Engineer: The target is a DUF4156 domain-containing protein from Methylococcales, and the binder an 88-residue minibinder.

Target: MQFTAIRRLAAALALTAPLAGCSFVDLTPGGDKVRVLSLNEVGRCTLLGRVSSNTKASIGFIARSKEAVQEEVNRLSRNNAADMHGDTIVPLGPLIDGEQGFNVYRCINP

Starting binder: DYIEELKRVIPEAVEEGLKNGVFDPAAYYEYVEEKLERLKEQGEEELYEFKKEIYREMGRYYFERYLEDNPDDEEARRYYEKFKELLA

Predicted starting complex, target first:
């Protein structure tokens, strides 16, 4: 029982460890604390500014998965929001061509 | 070409965004204006023209679809007129 759970956790860590060590975007300690919320969830927060994040949507002519591109854009944006002392980001529009814009908010102690 | 492929996926992306309540007309306008101005200031002429074309099509679809469902939102209509001038 326990060794099976440890093996699954180790396998997951092994898959993420190469990506974290060789990945295109690492989440910083500050970025790890930043949430992605929707527009209707930030009504009482203070708007701090905006960020725009961009990563590659394709390698050559082969499109990358939307999920991978979205994850990278989210990590970039959360890291940048933390640098602005934000704790929350809200998309301004859809992800297109590996780019997405976000509003940056401070919801904790606004 | 690549621009035309991006334009083909814009309707689906915009409809998903509208369903999830992410469109704020004023904030979207300001984001596009700031992005384009920054590219211009950085001398990124090719990227500026590319983004301008994408934002023109995406923003047109966003504003028109939003206003179709919200015909009395005069602030959004005012920002759409400003947006059209910005992307002219």
């Amino acid at each position: 029982m326990q060794f099976t759970a440890i093996r699954r956790l180790a396998a997951a860590l092994a898959l993420t460890a190469p990506l974290a060590g060789c990945s295109f975007v690492d989440l910083t300690p500050g970025g790890d604390k930043v949430r992605v919320l929707s527009l209707n969830e930030v009504g009482r927060c203070t708007l701090l500014g905006r960020v725009s994040s961009n990563t590659k949507a394709s390698i050559g002519f082969i499109a990358r998965s939307k999920e991978a591109v979205q994850e990278e854009v989210n990590r970039l944006s959360r890291n940048n929001a933390a640098d602005m002392h934000g704790d929350t980001i809200v998309p301004l529009g859809p992800l297109i061509d590996g780019e997405q814009g976000f509003n940056v908010y401070r919801c904790i102690n606004p | 070409d690549y621009i035309e492929e991006l334009k083909r996926v814009i309707p689906e992306a915009v409809e998903e965004g509208l369903k999830n309540g992410v469109f704020d007309p004023a904030a979207y306008y300001e984001y596009v204006e700031e992005k384009l101005e920054r590219l211009k200031e950085q001398g990124e002429e090719e990227l500026y023209e590319f983004k301008k074309e994408i934002y023109r099509e995406m923003g047109r679809y966003y504003f028109e679809r939003y206003l179709e469902d919200n015909p009395d939102d005069e602030e959004a209509r005012r920002y759409y007129e400003k947006f059209k001038e910005l992307l002219a």

How does it sit?

Analyst: Every structure and binding effect here is computed, not measured. Binder helix 2 lies against the target's strands: E30 and E34 pair with R50, and Y31 meets S52, L92, E99 and G101. Helices 1 and 3 cover the target loop from G93 to D97. The binder's K35, K51 and Y55 converge on target E99.

Engineer: With that as the reference, what about L6M and Y55F? L6 rests against target D97, and Y55 hydrogen-bonds to E99.

Analyst: Predicted affinity decreases. M6 reaches target I96 as well as D97, but F55 loses E99. The missing hydroxyl is a plausible cause, though the swaps aren't separated.

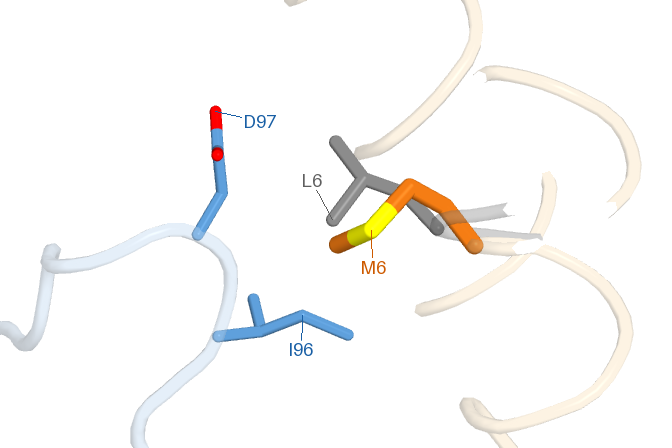
L6M beside target I96 and D97, with the old side chain gray, the new orange and target residues blue. Throughout, dashed lines are the polar contacts of just the one model drawn; the text goes by what most predictions agree on, which may be fewer bonds.

Engineer: And I10T with E30A? I10 grazes target I96, and E30 pairs with R50.

Analyst: The design ranks far worse and has no reliable placement. Alanine cannot form the salt bridge, and threonine may weaken the binder's own hydrophobic packing.

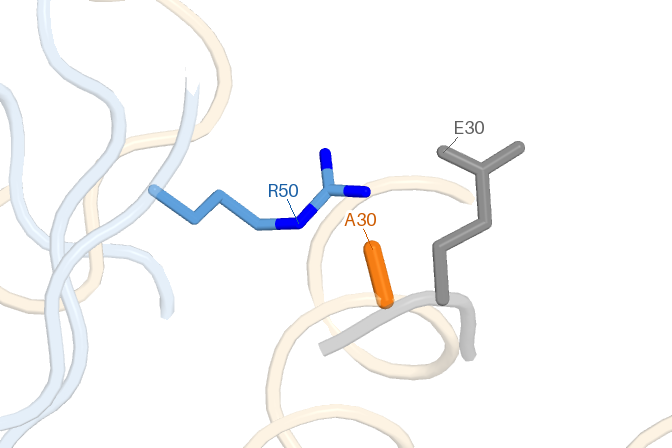
E30A near target R50, overlaid on the reference pose.

Engineer: Suppose I10L comes with M58W, where M58 covers target P94 and I96?

Analyst: Predicted affinity decreases sharply, and the pose becomes uncertain. Tryptophan may crowd the loop, but I10L could also contribute.

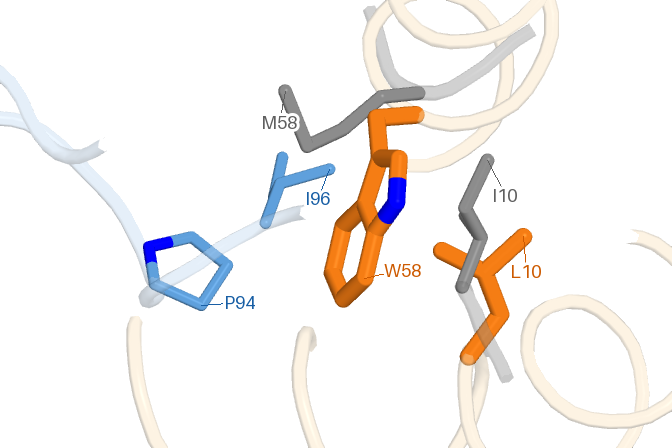
M58W and I10L with target P94 and I96.

Engineer: How about I10M and A13G? A13 sits against target P94.

Analyst: This ranks much worse, with no dependable binding arrangement. Glycine removes a methyl group and tends to destabilize helices, although its share is unknown.

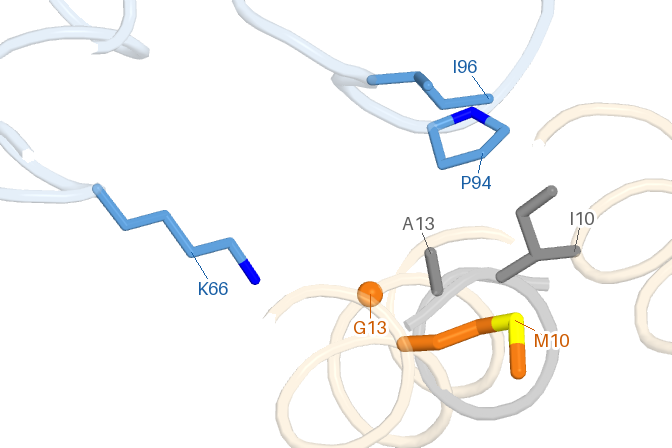
A13G and I10M with target K66, P94 and I96.

Engineer: What does Y55E do alone, replacing the hydrogen-bond donor to target E99?

Analyst: The modelled interface deteriorates badly, leaving no trustworthy pose. A carboxylate probably repels E99 where the hydroxyl complemented it.

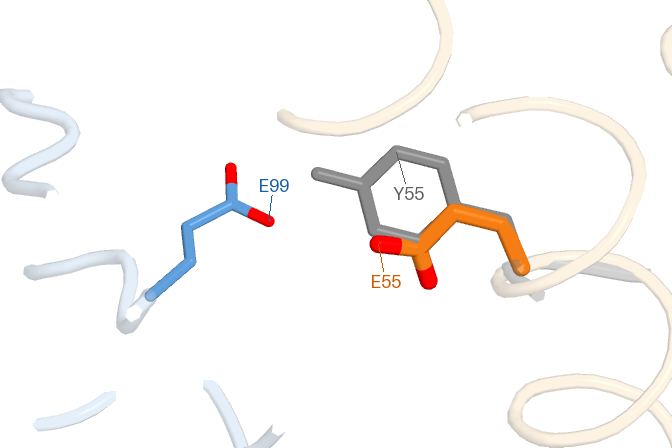
Y55E near target E99, overlaid on the reference pose.

Engineer: Binder I54 only brushes target I96. What about I54L?

Analyst: Predicted affinity increases, making this the reference. L54 now nestles against I96, as does binder V9. Leucine's different branching seems to fit this hydrophobic spot better.

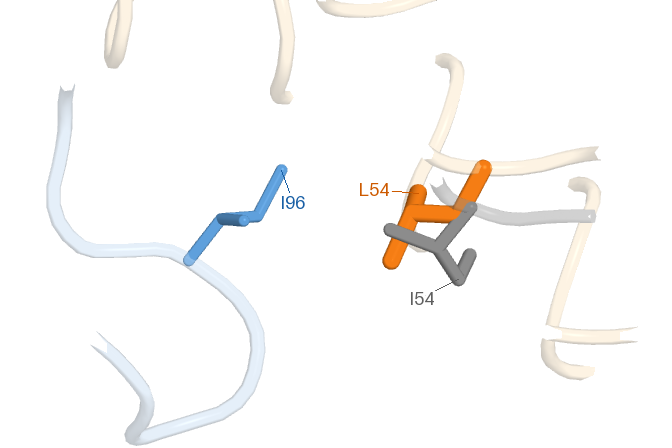
I54L beside target I96.

Engineer: K51 forms a salt bridge with target E99. What happens with K51E?

Analyst: It ranks far worse and cannot be placed with confidence. Reversing the charge likely turns attraction into repulsion.

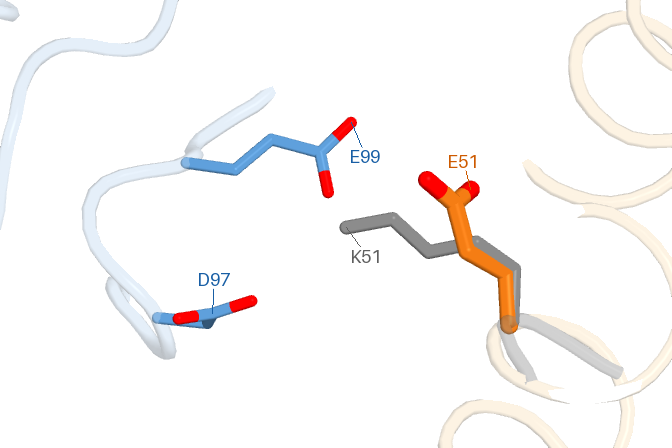
K51E near target D97 and E99, overlaid on the reference pose.

Engineer: And A27I, where alanine lightly touches target R50, L92 and N103?

Analyst: The modelled interface deteriorates. I27 presses against L92 and binder A13 meets P94, but binder E12 loses target K66 and Y31 loses its packing with S52. The added bulk may shift the binder.

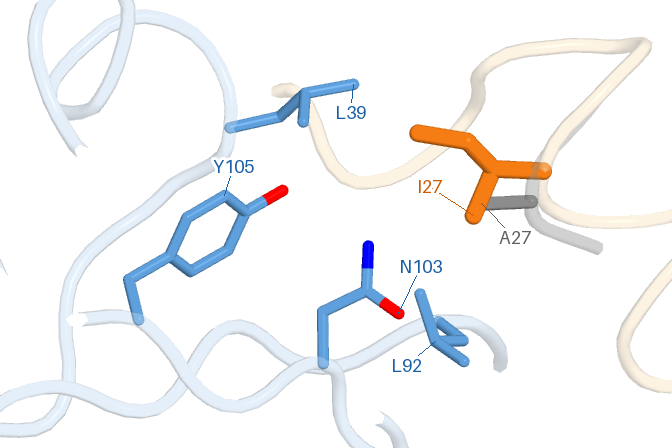
A27I among target L39, L92, N103 and Y105.

Engineer: What about I10M with V14A? They skim target I96 and P94, respectively.

Analyst: Predicted affinity decreases steeply, with no settled pose. These residues may support the binder's fold. Every I10 variant fares badly, but always alongside another swap.

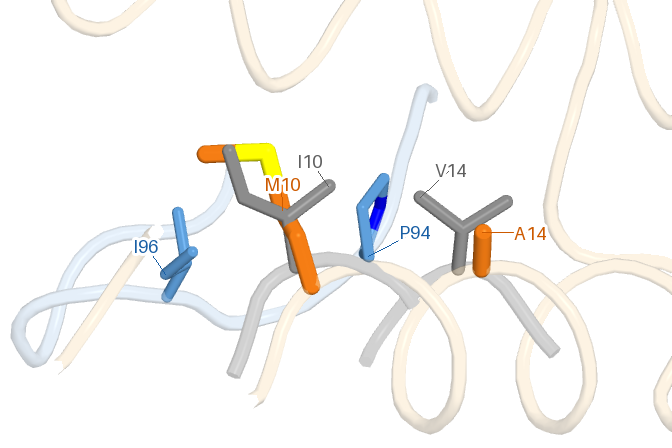
I10M and V14A near target P94 and I96, overlaid on the reference pose.

Engineer: Take V22M and M58T. V22 leans on target L39, and M58 on P94 and I96.

Analyst: The pair ranks better and becomes the reference. M22 only grazes L39, T58 keeps just P94, and binder V9 leaves I96. Those thinner contacts don't explain the gain.

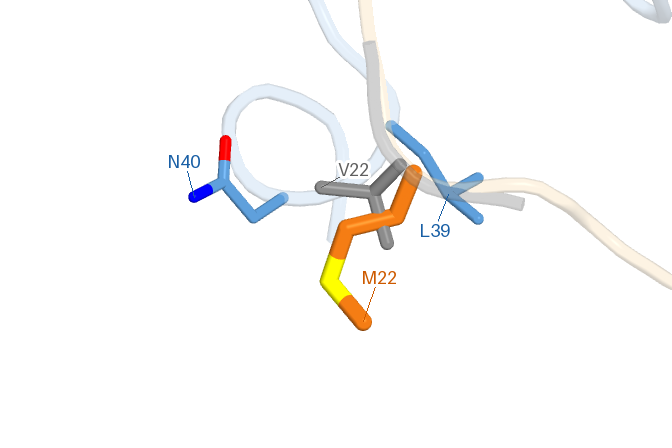
V22M beside target L39 and N40.

Engineer: Now N20E, Y31M and E49R? N20 brushes target S38, and E49 has no lasting target partner. Y31 hydrogen-bonds to S52 and E99 and contacts L92 and G101.

Analyst: The modelled interface improves, so all three carry forward. M31 lies against S52 and L92, E20 still brushes S38, and R49 stays unengaged. Binder D24 gains a hydrogen bond to target N103. Tyrosine's hydrogen bonds appear dispensable here, but no single swap can be credited.

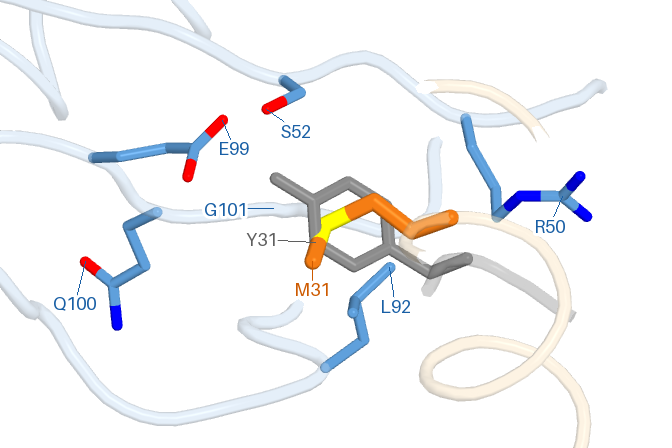
Y31M among target R50, S52, L92, E99, Q100 and G101.

Engineer: What of E16D and K51P? They replace salt-bridge partners of target K66 and E99.

Analyst: Predicted affinity decreases greatly, and no credible pose emerges. Proline removes the charge and may disrupt helix 3, while the shorter aspartate may not reach K66.

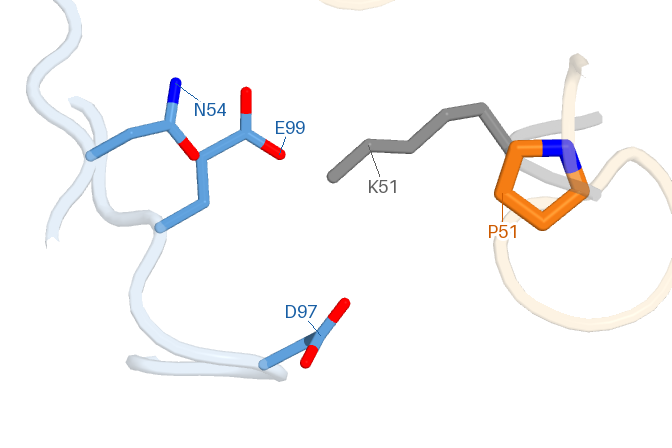
K51P near target N54, D97 and E99, overlaid on the reference pose.

Engineer: D24 touches target L92 and hydrogen-bonds to N103. How does D24N fare?

Analyst: Far worse in the ranking. N24 contacts L39 instead. Binder M31 trades S52 for G101, Y28 leaves L92, and K35 loses its hydrogen bond to S52. The carboxylate apparently helps hold this edge in register.

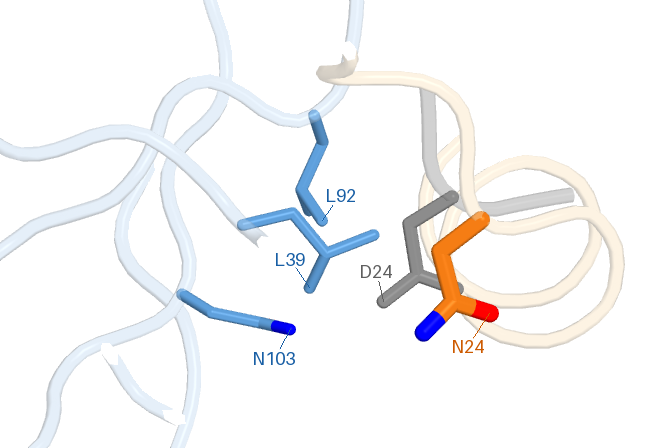
D24N with target L39, L92 and N103.

Engineer: Consider Y2R, K51Y and Y62N. Y2 hydrogen-bonds to target D97, K51 pairs with E99, and Y62 covers G93 and P94.

Analyst: The modelled interface deteriorates severely, and its geometry is unreliable. Losing K51's charge fits the earlier pattern, though either other swap could matter.

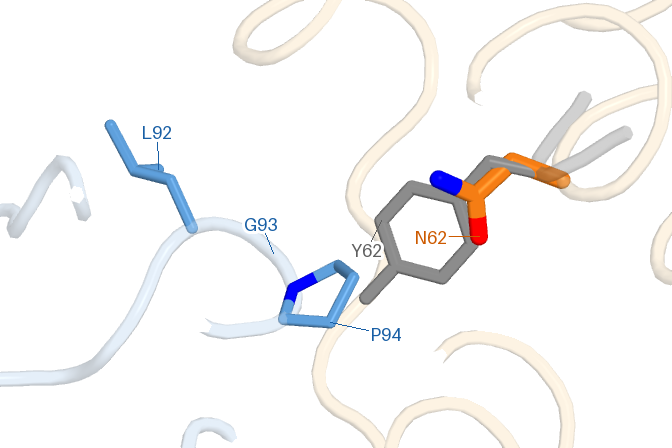
Y62N beside target L92, G93 and P94.

Engineer: And A27F with E30D? A27 now rests on target L92, and E30 pairs with R50.

Analyst: That ranks much worse. F27 spreads across target R50, L92, G101 and F102, while D30 hardly reaches R50. Binder M22, K51 and T58 gain contacts with G93, D97 and I96, respectively, but D24 loses N103 and Y28 loses L92. Both extra bulk and a shortened acid are plausible causes.

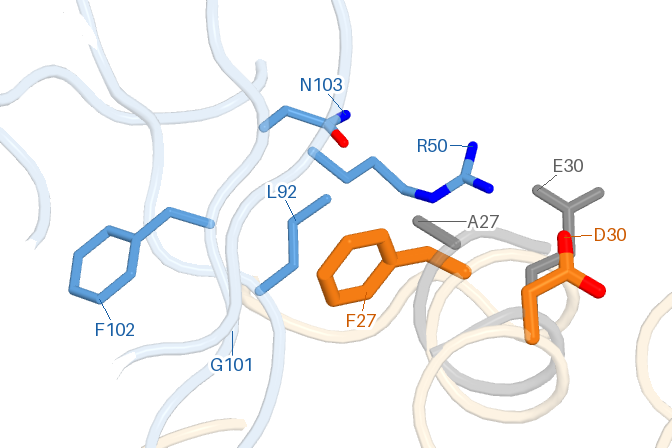
A27F and E30D with target R50, L92, G101, F102 and N103.

Engineer: What about E30Q and Y55R, replacing partners of target R50 and E99?

Analyst: There is a large decrease in predicted affinity, with no convincing placement. Glutamine lacks the charge for R50, and arginine, though attractive to E99, may fit poorly.

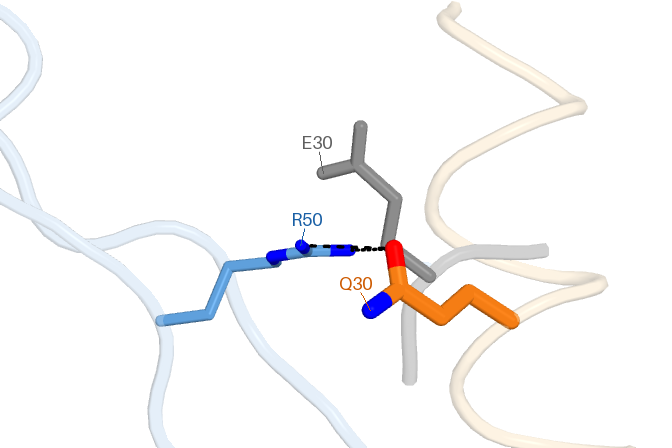
E30Q near target R50, overlaid on the reference pose.

Engineer: F83, in binder helix 4, makes no consistent target contact. What does F83L do?

Analyst: It ranks worse. L83 doesn't engage the target either, so contacts offer no explanation. The binder's internal packing may suffer.

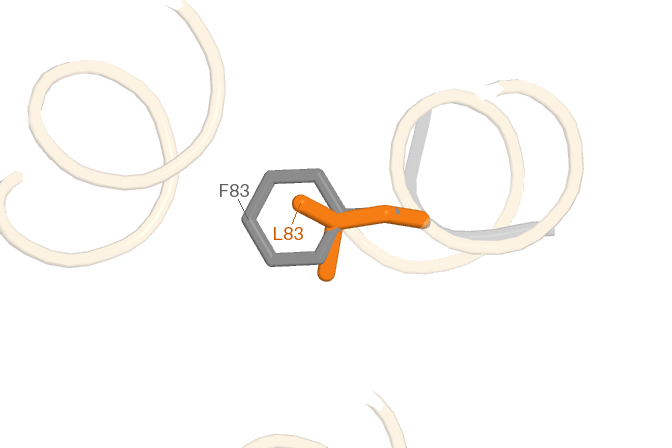
F83L, with no target residue close enough to draw.

Engineer: And L6R with Y62L? L6 lies against target D97, and Y62 against G93 and P94.

Analyst: Predicted affinity increases, and both swaps are kept. R6 forms a salt bridge with D97, and L62 retains P94. Binder Y2 leaves D97, L54 moves from I96 to D97, Y55 settles against E99, and D24 gains a backbone hydrogen bond with L92. The new charge pair plausibly helps, though it isn't isolated.

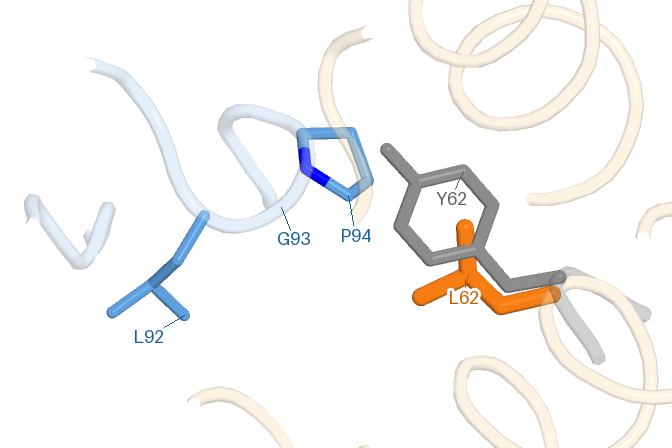
Y62L beside target L92, G93 and P94.

Engineer: Which design is best overall?

Analyst: That one, carrying L6R, N20E, V22M, Y31M, E49R, I54L, M58T and Y62L. It ranks far better than the start, and its interface is confidently predicted.

Final binder: DYIEERKRVIPEAVEEGLKEGMFDPAAYYEMVEEKLERLKEQGEEELYRFKKELYRETGRYLFERYLEDNPDDEEARRYYEKFKELLA

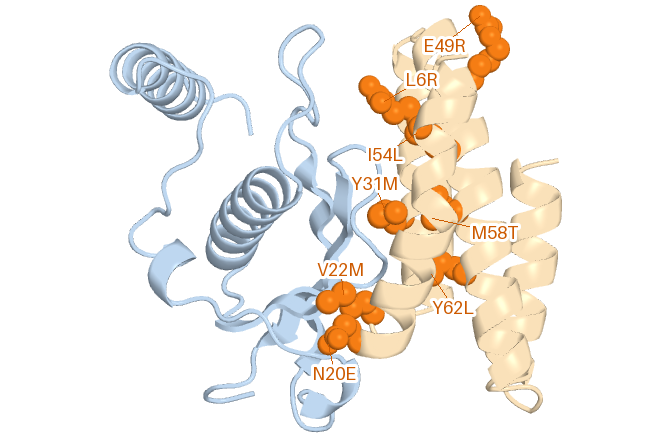
The final complex, with the target pale blue, the binder pale orange and the changed side chains as orange spheres.

Engineer: So what does this target want from a binder?

Analyst: The predictions favor matched charges around a closely fitted hydrophobic patch. Target E99 suits lysines at binder positions 35 and 51 and tyrosine at 55. Target D97 suits arginine at 6, and R50 suits glutamates at 30 and 34.

Along the target's P91 to D97 stretch, binder M22 meets P91 and bonds to the G93 backbone, while D24 bonds to the L92 backbone and to N103. A small A27, with Y28 and M31, covers L92. Moderately sized L54, T58 and L62 follow D97, I96 and P94, respectively.

The clearest things to avoid are acids at 51 or 55, asparagine at 24, extra bulk at 27 and leucine at 83. Changing I10 or E30, or putting tryptophan at 58, also looks unfavorable, though that evidence comes only from combined swaps.